# Nanobody variants against a DUF4174 domain-containing protein

The target is a DUF4174 domain-containing protein from the Chryseobacterium group.

Target sequence: MILIFGSSKISAQKVYYTKFKNDADLVIYITKDKSKADLIVKKVSHNDEVKPGFWKEAKLEADAELIVFISKQNTTDIKKVYFTKFGDEVKF

Starting nanobody, numbered sequentially along the chain: QLQLVESGGGLVQPGGSLRLSCEASGFTFSIANMAWYRQAPGKQRELVAFISRYGSTNYADSVKGRFTISRDNAKNTVYLQMNSLRPEDTAIYYCAKVYPLGIVLVVNYWGKGTPVTVSS

Predicted structure:
Amino acid sequence: MILIFGSSKISAQKVYYTKFKNDADLVIYITKDKSKADLIVKKVSHNDEVKPGFWKEAKLEADAELIVFISKQNTTDIKKVYFTKFGDEVKF
Amino acid sequence: QLQLVESGGGLVQPGGSLRLSCEASGFTFSIANMAWYRQAPGKQRELVAFISRYGSTNYADSVKGRFTISRDNAKNTVYLQMNSLRPEDTAIYYCAKVYPLGIVLVVNYWGKGTPVTVSS
Repeated sequence: MILIFGSSKISAQKVYYTKFKNDADLVIYITKDKSKADLIVKKVSHNDEVKPGFWKEAKLEADAELIVFISKQNTTDIKKVYFTKFGDEVKF
Repeated sequence: QLQLVESGGGLVQPGGSLRLSCEASGFTFSIANMAWYRQAPGKQRELVAFISRYGSTNYADSVKGRFTISRDNAKNTVYLQMNSLRPEDTAIYYCAKVYPLGIVLVVNYWGKGTPVTVSS
């Protein structure tokens, strides 16, 4: 647990989807199979819903806390994300 | 493509100072979170200092008040100013491109490292 130096909690609250893999914090493959997902995330549209595993899309890269590249290829080592509609399913 | 090149390491006496530099290429530096890690002989690599894409900083307790991380987005460079150096600061220092995931800091890419020796 190396992030806890007493700073503000950093969470993936606002997400920007980049077209450039090298700029991404996280490279993901979106899966439709919840049982195969490494992360289960709920998309949210309001700031008061944002917490770990509840992603709101940022309109500007500079406003994002997490920069994500969506790969179209499901390789063995890629982080697999399932988007859920139910907050009690979130696994982050 | 992605490159992190550290420099500024060397041999210094206790109480001395060093400034490490890390030049980055192959990504948009101004939006990257950056960190310095170190690895002493026989020990695990540990986080020393973090600077967010917004310029906010965080430090390991062992270096607070002595080390300062900073960035110059125009030069694609992150720095570590190390003051009041002690023998226990002896390590290989690594620049890293990082991101937070929940409460964990994850490393995207490691630099090759620059050695620092603090000895009489």

Every structure here is computed, and every statement about binding is a prediction from a modeled interface, not a measurement.

## The CDR loops and the target's N-terminal segment

The first variant changes binder threonine 57 to isoleucine, isoleucine 103 to leucine and valine 106 to asparagine. Of the original residues, only Ile103 reaches the target, grazing its Leu3, Ile4, Lys9 and Ile10. Predicted binding hardly changes, so the starting design remains the template, the best design so far, on which each variant is built. Leu103 only brushes target Leu3 and Ile4, and the other two stay uninvolved, which probably explains the tolerance.

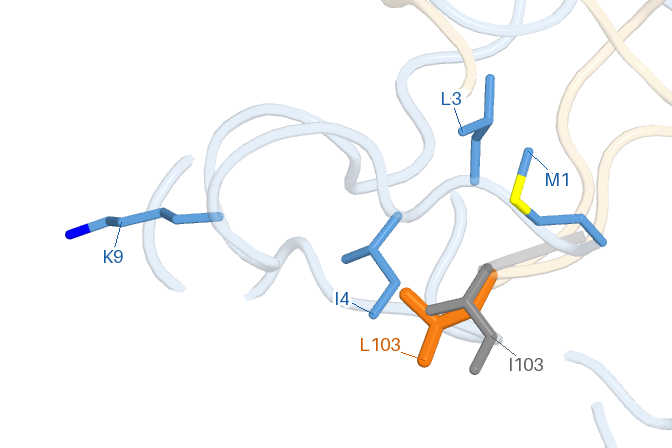
Isoleucine 103 to leucine, with the old side chain gray, the new one orange, and target Met1, Leu3, Ile4 and Lys9 blue. Here and below, any dashes link polar atoms that lie close in one sampled model; the discussion ignores those that don't recur across predictions.

In CDR2, arginine 53 to aspartate accompanies asparagine 58 to aspartate. Arg53 forms a salt bridge with target Asp25, hydrogen-bonds to the Glu65 backbone and rests on Ile67, while Asn58 lies against target Phe5. In brief, the pair seems to hurt predicted binding severely. The variant cannot be placed reliably, possibly because this acidic surface repels the added carboxylates.

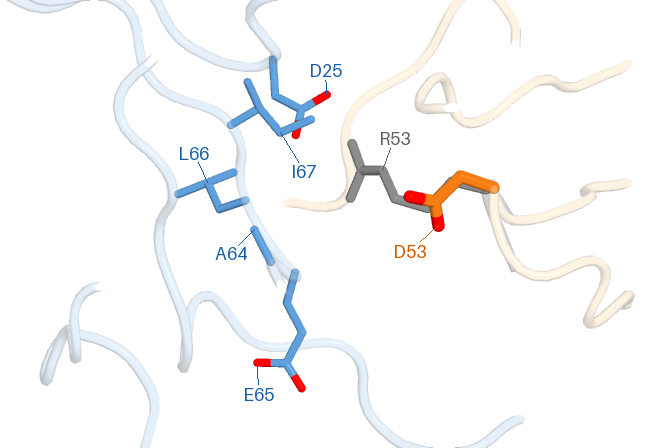
Arginine 53 to aspartate, laid onto the template's pose, with target Asp25, Glu65 and Ile67.

Threonine 28 to serine comes with asparagine 58 to proline. Thr28 hydrogen-bonds to target Asp23 through both backbone and side chain, and Asn58 meets target Phe5. The model reports essentially unaltered binding. Ser28 keeps the hydroxyl and both bonds, while Pro58 loses its contact, which therefore looks dispensable.

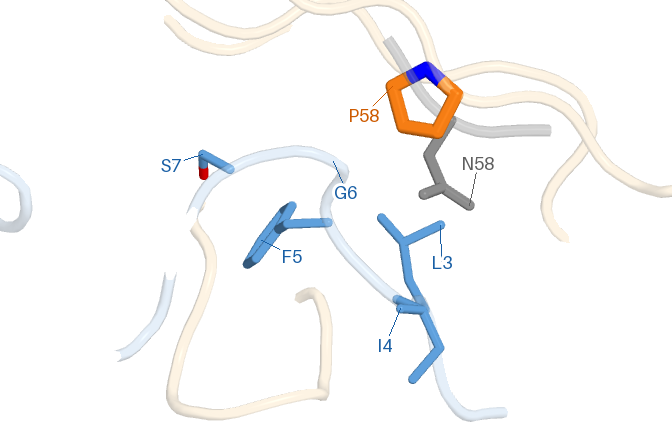
Asparagine 58 to proline, with target Ile4, Phe5 and Gly6.

In CDR3, proline 100 to tryptophan joins isoleucine 103 to glutamate. Pro100 grazes target Leu66, and Ile103 the target's N-terminal segment. If both are introduced, the computed verdict is no appreciable change. Trp100 settles against target Phe5 and Lys9, and Glu103 against Ile10. Binder Ile31 and Tyr54 give up contacts, however, perhaps offsetting these gains.

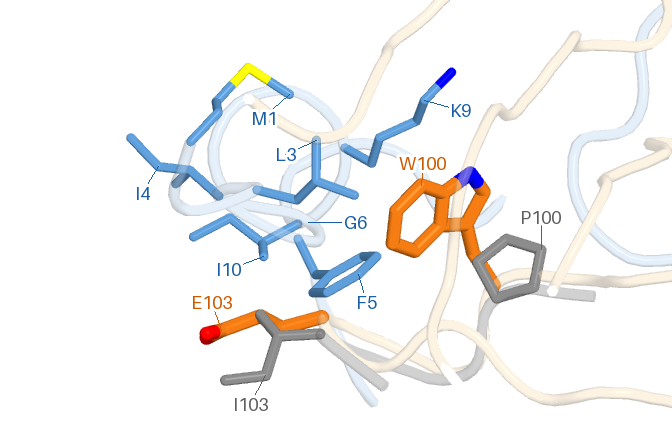
Proline 100 to tryptophan and isoleucine 103 to glutamate, with target Phe5, Lys9 and Ile10.

Phenylalanine 27 to tyrosine and valine 104 to leucine replace, respectively, a ring resting on target Asn22 and a side chain brushing target Met1 and Leu3. As modeled, they appear to leave binding unaffected. Tyr27 preserves the ring contact, and Leu104 loses contacts that were probably marginal.

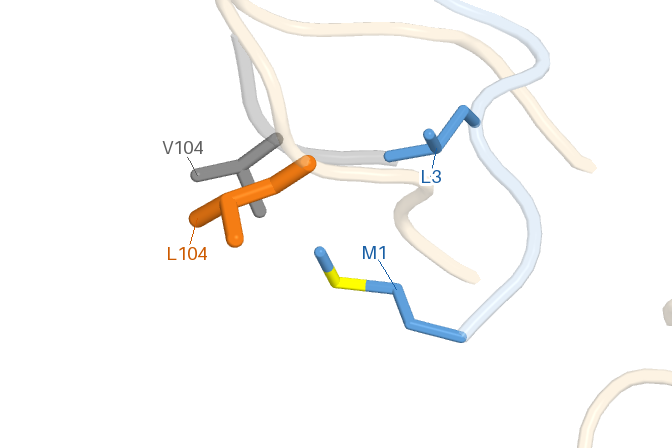
Valine 104 to leucine, with target Met1 and Leu3.

Consider threonine 57 to isoleucine with isoleucine 103 to aspartate. Thr57 has no stable partner, and Ile103 skims the N-terminal segment. The pair helps predicted binding, and this variant becomes the template. Ile57 remains out of contact, and Asp103 only grazes target Ile4, Lys9 and Ile10, so these contacts do not explain the gain.

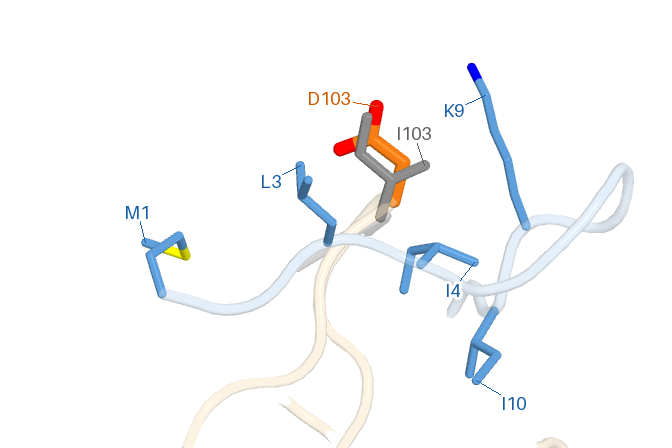
Isoleucine 103 to aspartate, with target Ile4, Lys9 and Ile10.

Asparagine 33 to leucine is combined with valine 104 to isoleucine. In the new template, Asn33 lightly touches target Asp25, and Val104 sits against target Met1 and Ile2. The changes seem to hurt modeled binding greatly, and no dependable pose emerges. A nonpolar group beside Asp25 or crowding at binder position 104 could be responsible.

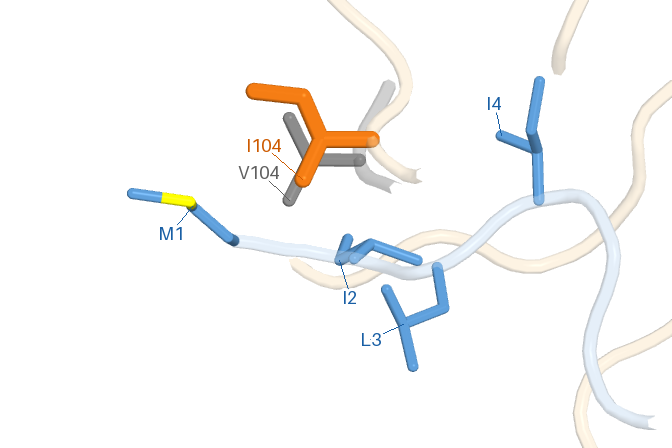
Valine 104 to isoleucine, with target Met1, Ile2, Leu3 and Ile4.

## The CDR3 tip and target Ile4, Gln13 and Phe92

Proline 100 to tryptophan returns with leucine 105 to phenylalanine and valine 106 to asparagine. Pro100 now rests on target Ile10 and Leu105 on target Ile4, while Val106 grazes target Met1. The model gives improved binding, and all three changes enter the template.

In a shifted pose, both new aromatic side chains lie against target Ile4, the Trp100 backbone hydrogen-bonds to target Gln13, and Asn106 has no lasting contact. Binder Lys97 takes over the Asp25 salt bridge from Arg53, which turns to the backbone of target Glu61 and Ala64. Better burial of Ile4 plausibly contributes, but Trp100 and Asn106 each appeared in neutral variants, so the benefit may depend on context.

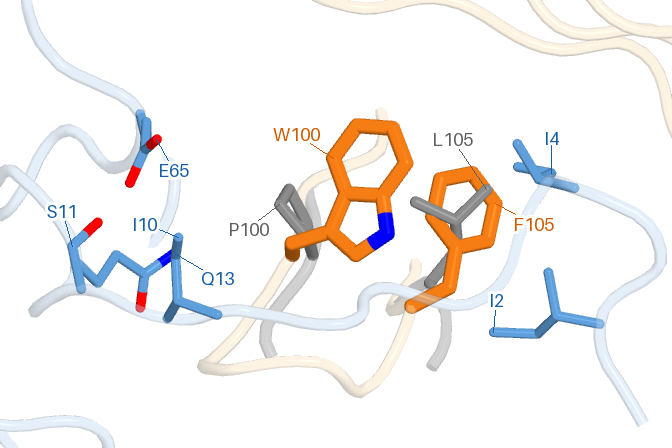
Proline 100 to tryptophan and leucine 105 to phenylalanine, with target Ile4, Ile10 and Gln13.

Leucine 101 to isoleucine is paired with aspartate 103 to glutamate. Leu101 leans on target Phe92, and Asp103 brushes target Ser7 and Pro52. If these are introduced, the predicted verdict is a large impairment. Ile101 reaches target Leu26 as well as Phe92, but the pose moves: Asp25 pairs with binder Arg53 instead of Lys97, and binder Tyr99 leaves target Leu66. Even conservative changes can apparently reposition this loop.

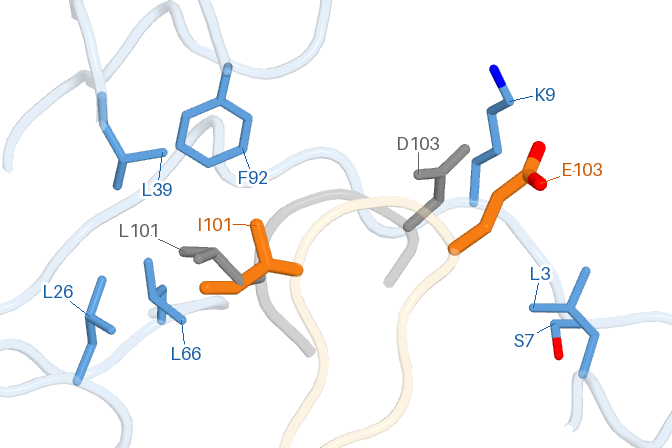
Leucine 101 to isoleucine and aspartate 103 to glutamate, with target Lys9, Leu26 and Phe92.

Another variant changes phenylalanine 27 to arginine, lysine 97 to valine and glycine 102 to arginine. Phe27 contacts target Asn22, Lys97 bonds to target Asp25 and the Ala24 backbone, and the Gly102 backbone bonds to target Gln13. What is modeled appears to impair binding severely. No trustworthy pose results; loss of the salt bridge and added bulk at position 102 are both plausible causes.

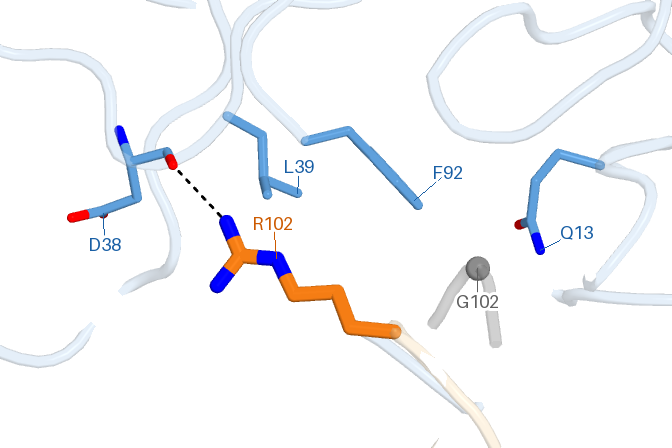
Glycine 102 to arginine, with target Gln13, Asp38, Leu39 and Phe92.

Take glycine 102 to serine, aspartate 103 to glycine and phenylalanine 105 to tyrosine. The original residues respectively bond to target Gln13, graze Ser7 and Pro52, and cover Ile4. The combination hurts predicted binding. Ser102 loses Gln13, Gly103 just reaches Ile4, and Tyr105 moves to target Phe5, suggesting a less secure loop tip. Target Asp25 again passes from binder Lys97 to Arg53.

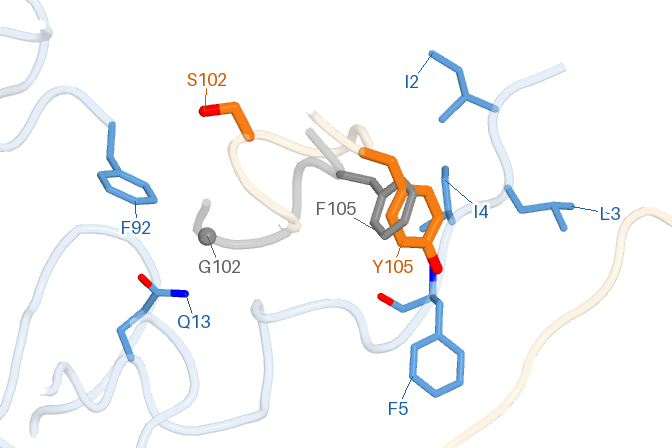
Phenylalanine 105 to tyrosine and glycine 102 to serine, with target Ile4, Phe5 and Gln13.

## Target Asn22 to Asp25 and the flanking contacts

Tyrosine 99 to phenylalanine comes with aspartate 103 to serine and asparagine 108 to histidine. Tyr99 lies on target Asp25 and Leu66, Asp103 skims target Ser7 and Pro52, and Asn108 rests on Asp25 and bonds to its backbone. In short, the set seems to weaken computed binding. Phe99 adds target Leu26, Ser103 brushes Pro52, and His108 bonds to the target's Ala24 backbone instead. Losing the hold of Asn108 on Asp25 may be the cost, although no change is isolated.

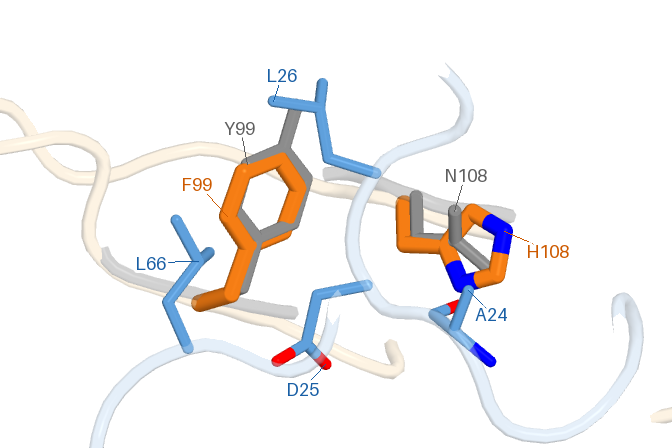
Tyrosine 99 to phenylalanine and asparagine 108 to histidine, with target Ala24, Asp25, Leu26 and Leu66.

Isoleucine 31 to alanine accompanies glycine 102 to aspartate. Ile31 fits against target Asp23, Glu61 and Ile67, and Gly102 bonds to target Gln13. The model returns greatly impaired binding. Asp102 keeps that bond and gains contacts, including a salt bridge with target Lys9. Ala31 retains only Asp23, however, while binder Gly26 and Phe27 release target Asn22 and Thr28 loses its backbone bond. The gains in CDR3 apparently cannot compensate for a loosened CDR1.

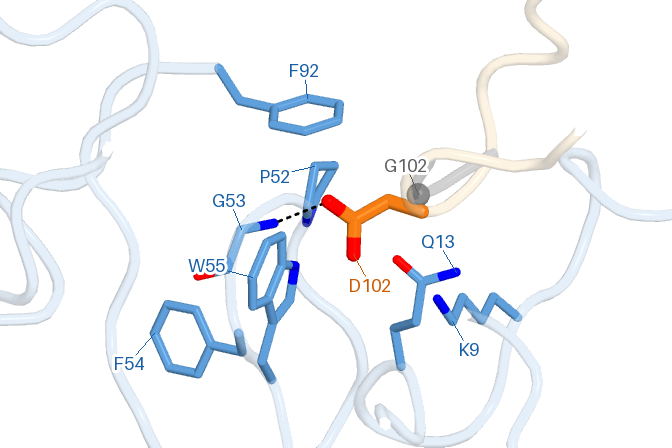
Glycine 102 to aspartate, with target Lys9, Gln13, Pro52, Gly53 and Phe92.

Aspartate 103 to threonine and phenylalanine 105 to methionine replace a residue grazing target Ser7 and Pro52 and the ring covering target Ile4. With both introduced, the expected verdict for binding is impairment. Each new residue merely brushes target Ile2, and binder Phe27 leaves target Asn22. Reduced cover of Ile4 is a likely contributor.

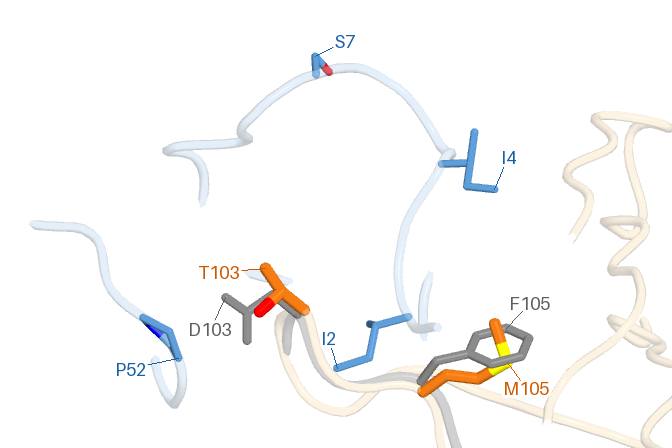
Aspartate 103 to threonine and phenylalanine 105 to methionine, with target Ile2, Ile4, Ser7 and Pro52.

Arginine 53 to methionine joins asparagine 108 to alanine. Both original side chains hydrogen-bond to the target backbone, Arg53 at Glu61 and Ala64 and Asn108 at Asp25. As modeled, the pair appears to impair binding greatly. The variant has no reliable placement, plausibly because neither replacement side chain can supply those bonds.

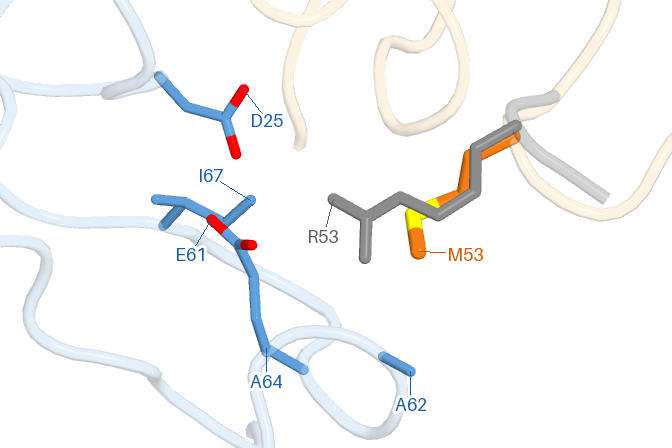
Arginine 53 to methionine, laid onto the template's pose, with target Asp25, Glu61 and Ala64.

Consider lysine 97 to arginine with tyrosine 99 to phenylalanine. Lys97 engages target Asp25 and the Ala24 backbone, and Tyr99 contacts target Asp25 and Leu66. The pair helps predicted binding and is carried forward. Arg97 keeps the salt bridge and now bonds to the backbone of target Asn22 and Asp23, while Phe99 again adds target Leu26. The broad guanidinium group probably suits this cluster of acceptors, and the less polar ring the leucines. Neither change is tested alone, and Phe99 also occurs in a poorer variant.

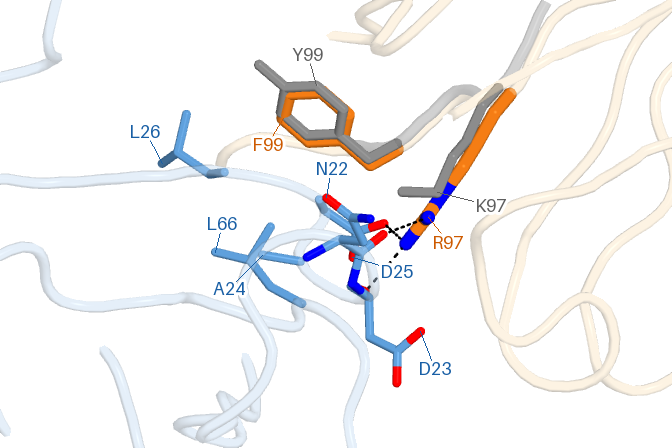
Lysine 97 to arginine and tyrosine 99 to phenylalanine, with target Asn22, Asp23, Asp25, Leu26 and Leu66.

## The interface as a whole

This last variant is the best overall, carrying Ile57, Arg97, Phe99, Trp100, Asp103, Phe105 and Asn106. Its predicted binding is far better than that of the starting design, and its interface is modeled with moderate confidence.

Final sequence: QLQLVESGGGLVQPGGSLRLSCEASGFTFSIANMAWYRQAPGKQRELVAFISRYGSINYADSVKGRFTISRDNAKNTVYLQMNSLRPEDTAIYYCARVFWLGDVFNVNYWGKGTPVTVSS

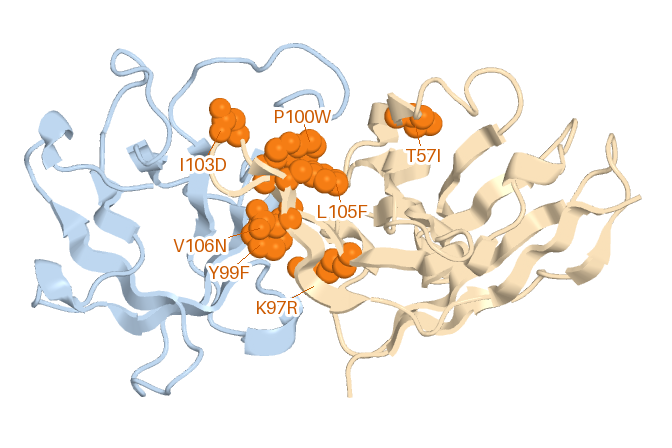
The final complex, with the target pale blue, the binder pale orange and side chains that differ from the start as orange spheres.

The predictions favor a binder that offers positive charge and hydrogen bonds to the target's acidic stretches, Asn22 to Asp25 and Glu61 to Ala64. That means arginine at binder positions 53 and 97, asparagine at 108 and a small hydroxyl side chain at 28, supported by the nonpolar bulk of Ile31. They also favor a hydrophobic CDR3, with Phe99 on target Leu26 and Leu66, Trp100 and Phe105 on target Ile4, and Leu101 on target Phe92. Glycine at 102 and aspartate at 103 are best retained, although the latter makes little contact.

Because the changes come in groups, the cautions are inferences. The predictions disfavor acidic or nonpolar replacements for binder Arg53, loss of the charge at 97, a smaller residue at 31, a side chain at 102, and changes that draw position 105 away from target Ile4.